# Side-chain preferences at the surface of a YdhG-like protein

A loop tyrosine, approached by two binder helices at once, is the most distinctive residue of this site on a YdhG-like domain-containing protein from Actinomycetota. The binder is a 94-residue minibinder that engages it through helices 3 and 5. All structures and outcomes here are computed predictions, plausible but untested by experiment.

Target sequence: MMTVDQYLDGAPEPQRSTLIRLRATLREILPDATEGISYGVPAFLVEGTPIAGYAYLKDSCTYYPHSGSVLPGLAAELESYQWSKGALRFPIDQPLPRALLARLVEARLRL

Starting binder, the initial running best: SLSEEEQKELLKALGKIAVKMAKVLGKEEEAKDIEKAYKTASFKFANLLYAIIPNYLAEVGDDEKKLKEMIKILKDTDHPVGKELLRFVEEMMQ

Here is the predicted structure of the unmutated complex.
Amino acid sequence: MMTVDQYLDGAPEPQRSTLIRLRATLREILPDATEGISYGVPAFLVEGTPIAGYAYLKDSCTYYPHSGSVLPGLAAELESYQWSKGALRFPIDQPLPRALLARLVEARLRL
Amino acid sequence: SLSEEEQKELLKALGKIAVKMAKVLGKEEEAKDIEKAYKTASFKFANLLYAIIPNYLAEVGDDEKKLKEMIKILKDTDHPVGKELLRFVEEMMQ
């Protein structure tokens, strides 16, 4: 089974560095969560439930809220991003800001 | 950890799913690129496919016809990864 570290080691730059920064921010927001692979990509899990996931693509990175209601509920804060109900895209060299990540995680935890 | 043979079968399954979903979304050039890539790429390409497929599923939005087509692709897949990805669809509906 692939680990989160192995996943990130395989990522091209600048996505690798960007996702390492995102991961560090998520660790601060979710200090008691475990990390693992959900649906083939990294995720932070609380009691086995995925709360926040992320991945790289060729020309973007993606954040997965693991719910269809989190992103629509924050639509006003997502105007500068491409997103759908289950995925939020962000630039390969610009991680999601801490304040936005905190709100995404808080919204998922309330479900 | 997956054996080399299990990795090869998983990469093939993900590649086939991604090609079919790209076609559902009208992304013919992307479908051709994915088809060439998964047939010759190392297992590392599976990482990209694991991001591509959920993004295709999310891109469908409220288009019920395309969502049904995506679900059929996953159900028709010979590999257990199809059922894994169906759980992602269920999660997105919540």

## 1. Positions 47 and 48

With N to L at position 47 and L to W at position 48, predicted engagement is worse than for the running best. Binder L47 keeps target M2 but loses Y7 and the hydrogen bond to Y56. W48 gives up leucine's packing against target Y56 and L57, perhaps because the indole is too bulky.

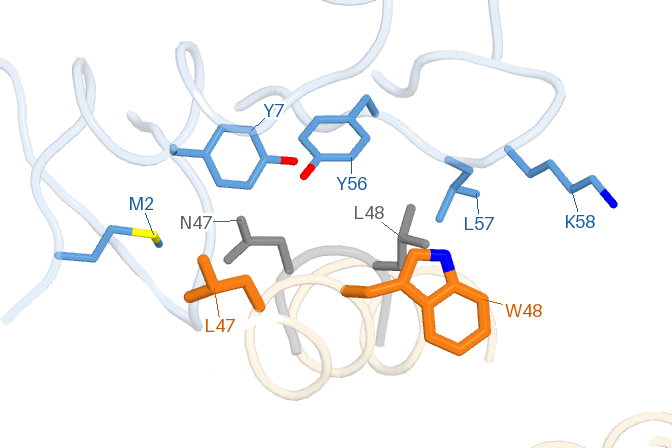
N to L at position 47 and L to W at position 48, with old side chains gray, new ones orange, and target M2, Y7, Y56 and L57 blue. Here and below, any dashes link polar atoms that lie close in one sampled model; only those that persist from model to model count as bonds in the text.

## 2. Positions 47, 87 and 91

Modelling places N to V at position 47, R to F at position 87 and E to Q at position 91 far below the running best. Binder V47 and F87 preserve their packing, although valine cannot hydrogen-bond to target Y56. Q91 leaves target Y39 and H66 for a backbone bond to G68, suggesting that the carboxylate helps hold the histidine.

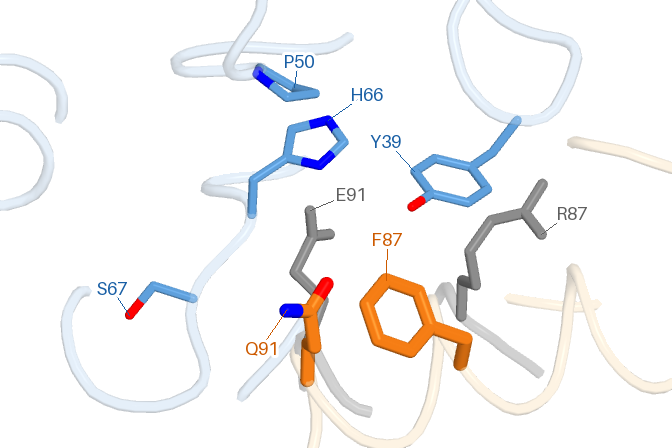
E to Q at position 91 and R to F at position 87, beside target Y39 and H66.

## 3. Positions 1, 88 and 91

Together, S to I at position 1, F to V at position 88 and E to F at position 91 are predicted to destabilize the complex greatly. No reliable binding geometry emerges. Removing both the ring that meets target Y39 and Y64 and the carboxylate that bonds to H66 may unseat helix 5.

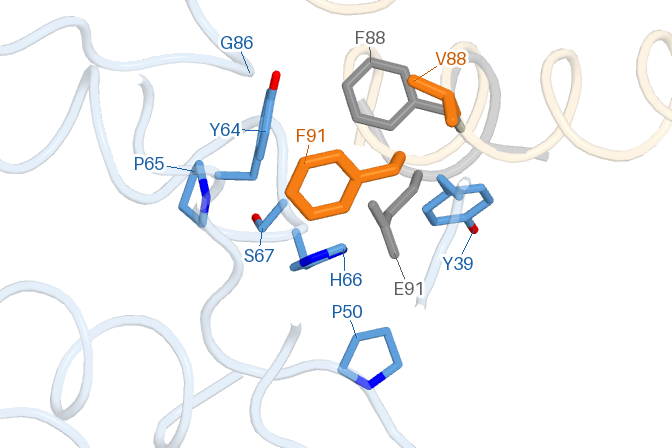
E to F at position 91 and F to V at position 88, overlaid on the earlier pose near target Y39, Y64 and H66.

## 4. Positions 1, 48 and 55

Carrying S to I at position 1, L to W at position 48 and N to Y at position 55, the modelled complex appears less stable than the running best. Binder position 1 remains peripheral, while W48 loses target L57 and only grazes Y56. Y55 rests against target L57 and R89, probably a poor exchange for asparagine's hydrogen bonds to T62 and Y64.

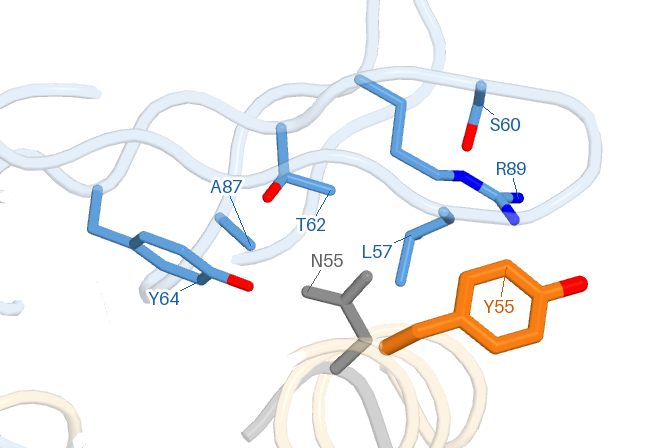
N to Y at position 55, among target L57, T62, Y64 and R89.

## 5. Positions 47 and 50

The variant with N to E at position 47 and Y to P at position 50 is expected to bind more weakly than the running best. The longer E47 loses its hold on target M2, Y7 and Y56. Binder P50 retains target G40 but not Y39, and proline may also strain the helix.

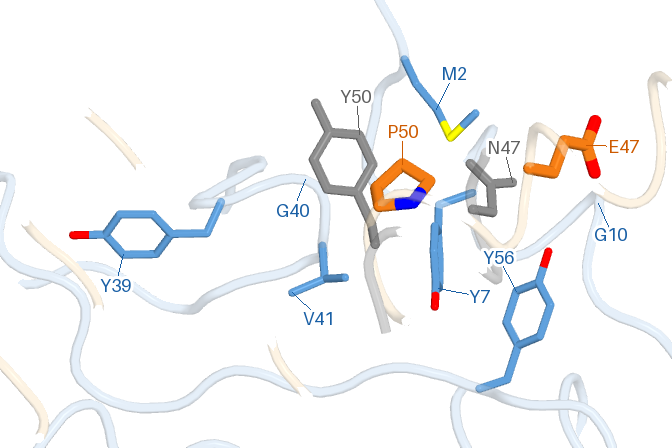
Y to P at position 50 and N to E at position 47, with target Y7, Y39, G40 and Y56.

## 6. Positions 51, 84 and 91

With A to Y at position 51, E to F at position 84 and E to Q at position 91, predicted binding suffers severely. The binder cannot be placed with confidence. Its original A51 lies close against target L57 and Y64, where a tyrosine may not fit, but the other mutations could also contribute.

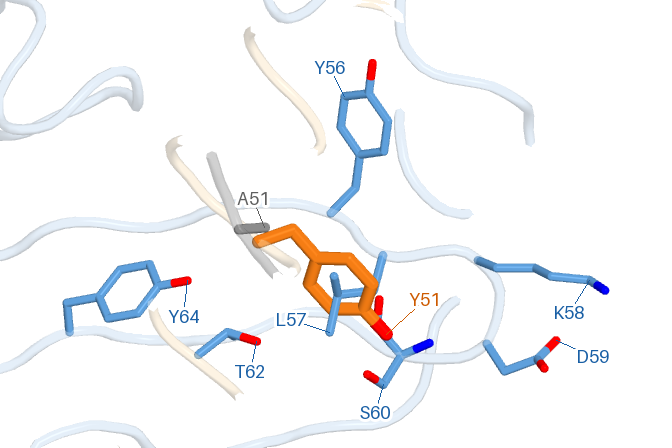
A to Y at position 51, overlaid on the earlier pose near target Y56, L57 and Y64.

## 7. Positions 51 and 58

With A to P at position 51 and A to S at position 58, the target is predicted to be engaged better than by the running best. Binder P51 keeps alanine's contacts and adds target V41 and A55, suggesting that its compact ring fills a hydrophobic recess. S58 preserves the contacts with target S84 and G86, and binder D62 gains a salt bridge to K85. Both mutations are carried forward.

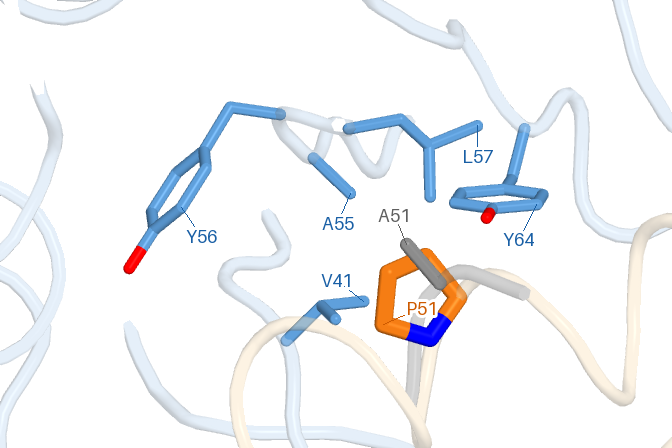
A to P at position 51, with target V41, A55, L57 and Y64.

## 8. Positions 44 and 48

The prediction puts K to N at position 44 with L to P at position 48 far below the running best. Neither new residue makes a lasting contact. Binder K44 only brushes target G10, so the likelier cost is losing leucine's packing against target Y56 and L57, possibly with distortion of helix 3.

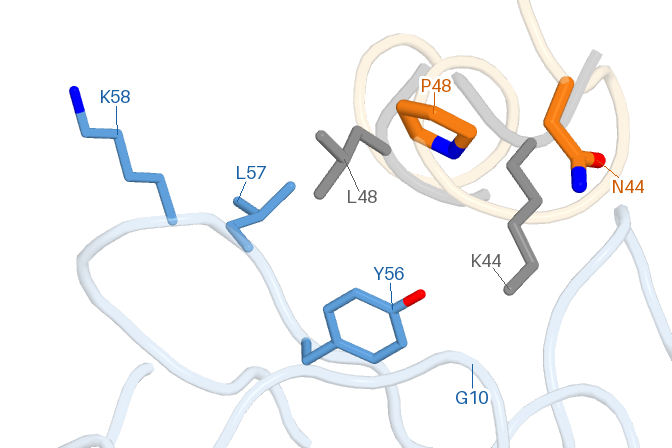
L to P at position 48 and K to N at position 44, near target G10, Y56 and L57.

## 9. Positions 51 and 92

The computed outcome of P to V at position 51 and M to S at position 92 is strong destabilization. Binder V51 loses target V41 and the backbone bond to Y64, while bonds to target Y56 and S84 disappear elsewhere. Branched valine may shift helix 3, and a new backbone bond from S92 to target G68 apparently cannot compensate.

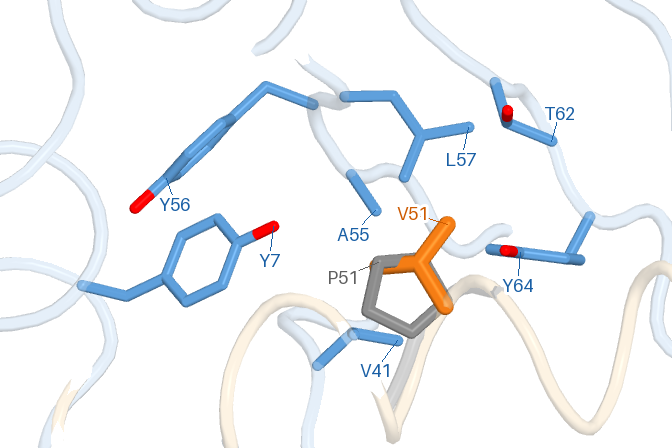
P to V at position 51, among target V41, A55, L57 and Y64.

## 10. Positions 12, 61 and 87

Carrying K to E at position 12, G to A at position 61 and R to K at position 87, the modelled complex appears more stable than the running best. Binder E12 makes no steady contact, and K87 stays against target Y39. A61, with its added methyl, meets target K85, while binder S58 gains hydrogen bonds to S84 and the backbone of G86 and A87. This grip on the target loop plausibly outweighs some lost packing at Y64. All three mutations are kept.

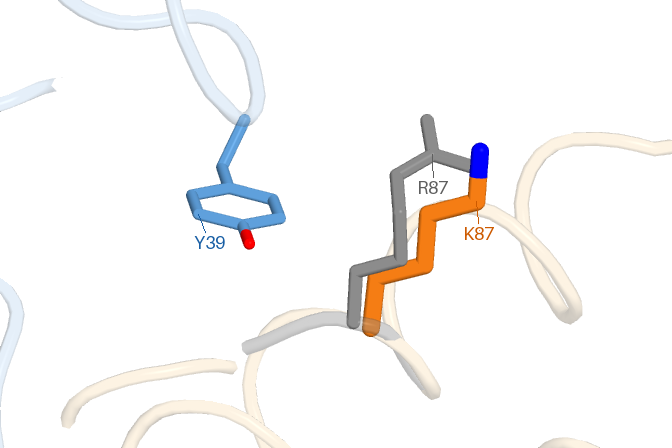
R to K at position 87, beside target Y39.

## 11. Positions 2, 62 and 92

The variant with L to M at position 2, D to Q at position 62 and M to Q at position 92 is expected to bind far more weakly than the running best. Binder position 2 stays outside the interface. Neutral Q62 forfeits the salt bridge to target K85, and Q92 only skims K85 and G86, where methionine packs. Binder S58 also loses hydrogen bonds, suggesting a general loosening from this loop.

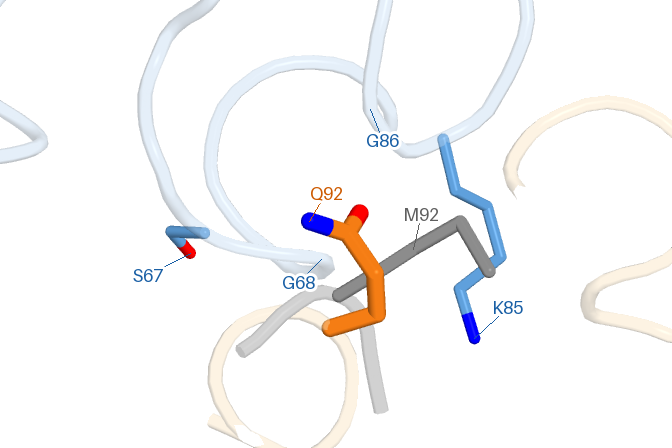
M to Q at position 92, near target G68, K85 and G86.

## 12. Positions 47 and 92

With N to V at position 47 and M to Y at position 92, computed binding suffers greatly. No dependable pose is available to explain why. Valine removes the amide that bonds to target Y56, and tyrosine may fit less readily than flexible methionine between target G68 and G86.

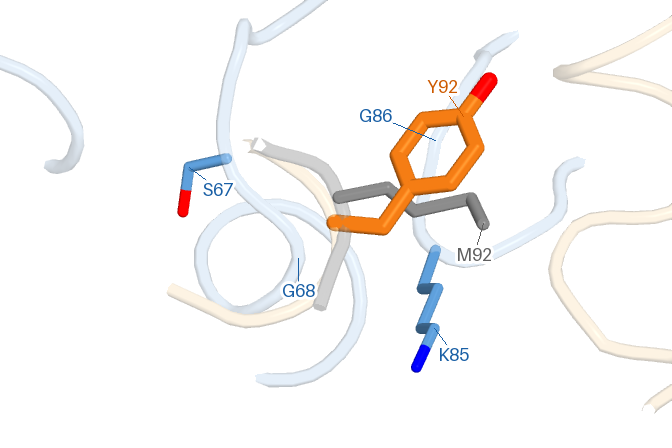
M to Y at position 92, with target S67, G68, K85 and G86.

## 13. Positions 59 and 91

With E to Q at position 59 and E to H at position 91, predicted engagement is far worse than for the running best. Binder position 59 remains marginal. H91 hydrogen-bonds to target Y39 instead of H66, again suggesting that a carboxylate suits the target histidine.

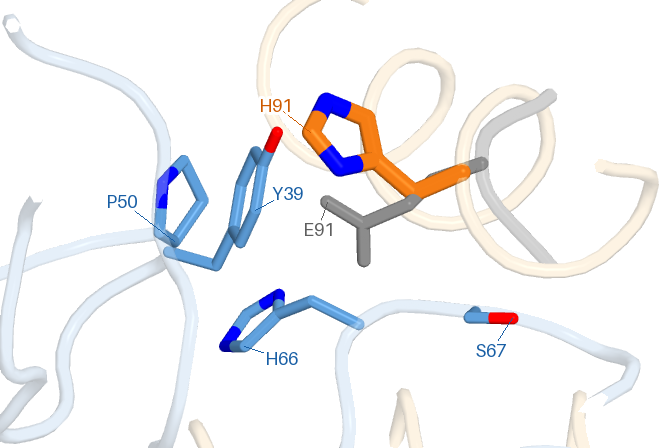
E to H at position 91, beside target Y39, P50 and H66.

## 14. Positions 55 and 90

Modelling ranks N to D at position 55 with E to D at position 90 far below the running best. Binder position 90 has no stable contact either way. D55 forms a salt bridge with target R89 but abandons T62 and Y64, whose hydroxyls may prefer an amide that both donates and accepts hydrogen bonds.

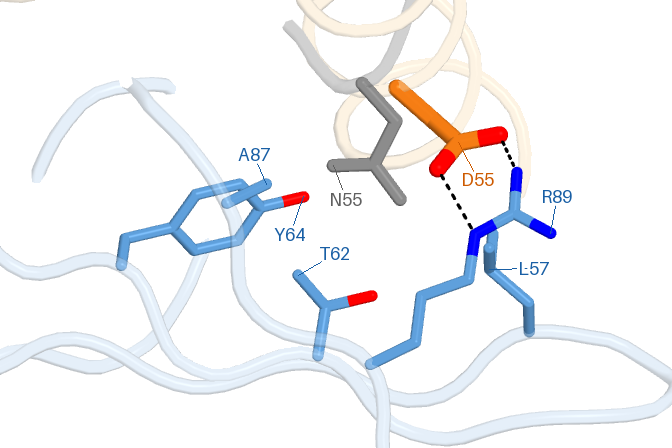
N to D at position 55, among target T62, Y64 and R89.

## 15. Positions 47 and 54

Together, N to D at position 47 and P to M at position 54 are predicted to stabilize the complex greatly. Where proline scarcely reaches target Y64, M54 lies against Y39, V41 and Y64, plausibly filling hydrophobic space while easing helical strain. Binder F88 regains target Y64 and adds a backbone bond to Y39. D47 contacts target M2 and Y7 without bonding to Y56. Both mutations join the running best.

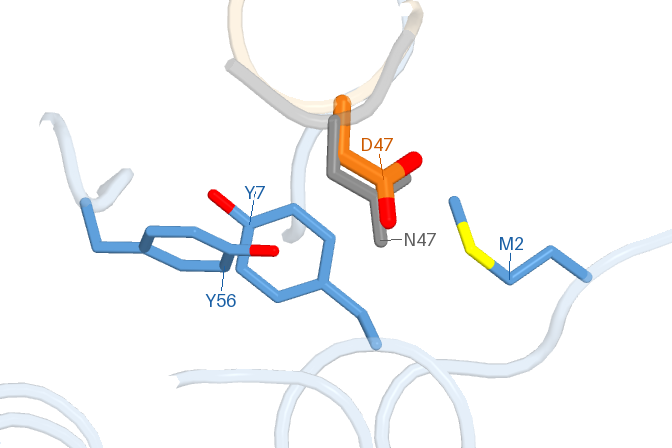
N to D at position 47, with target M2, Y7 and Y56.

## 16. Positions 50, 55 and 91

Carrying Y to A at position 50, N to V at position 55 and E to L at position 91, the modelled complex appears far less stable than the running best. Binder A50 no longer reaches target Y39. V55 and L91 lack the polar groups that bond to target T62, Y64, Y39 and H66, and leucine's retained packing seems insufficient.

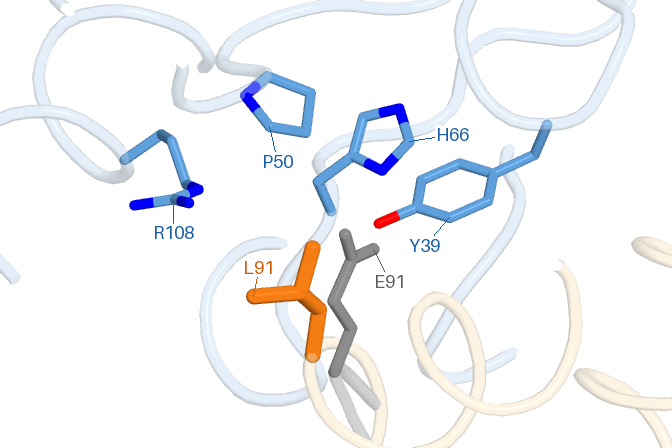
E to L at position 91, near target Y39 and H66.

## 17. Positions 47, 84 and 87

The variant with D to N at position 47, E to Q at position 84 and K to F at position 87 is expected to bind about as well as the running best, and is not retained. Binder N47 recovers the bond to target Y56, Q84 drifts from Y39, and F87 stays against it. This tolerance suggests, without proving, that M54 drives the gain in variant 15.

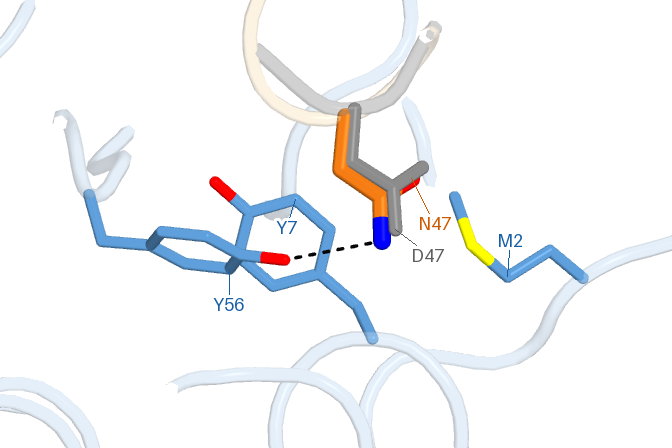
D to N at position 47, beside target M2, Y7 and Y56.

## What the predictions favor

The best design overall is variant 15, which inherits the mutations of variants 7 and 10 and is predicted to bind far better than the start.

Final sequence: SLSEEEQKELLEALGKIAVKMAKVLGKEEEAKDIEKAYKTASFKFADLLYPIIMNYLSEVADDEKKLKEMIKILKDTDHPVGKELLKFVEEMMQ

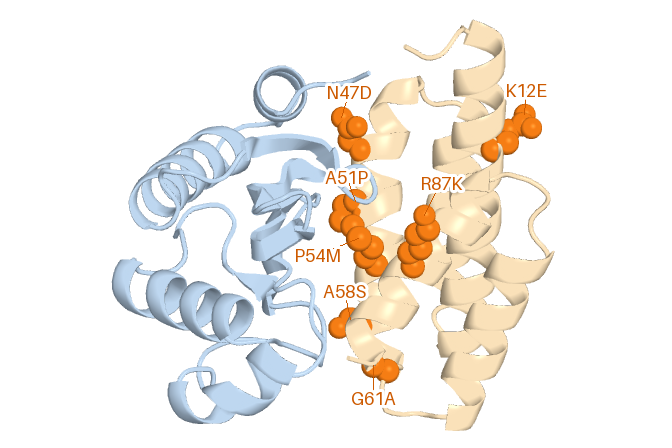
The final complex, with the target pale blue, the binder pale orange, and side chains that differ from the start as orange spheres.

Because mutations always come in groups, preferences at single positions are inferences. On binder helix 3, the predictions favor well-fitted packing: L48 against target Y56 and L57, aromatic Y50 against Y39, compact P51 against A55 and L57, and flexible M54 among Y39, V41 and Y64. Binder F88 meets target Y39 and Y64 from helix 5.

The favored polar anchors are a neutral amide, N55, for target T62 and Y64, and a carboxylate, E91, for target H66. The target loop from S84 to A87 is best served by the binder's small S58 and A61, acidic D62 and hydrophobic M92. Binder position 47 accepts N or D, and position 87 appears permissive.

The predictions disfavor tryptophan or proline at position 48, bulky or branched residues at 51, loss of the rings at 50 and 88, and every tested replacement of N55, E91 or M92, even those that create a new contact.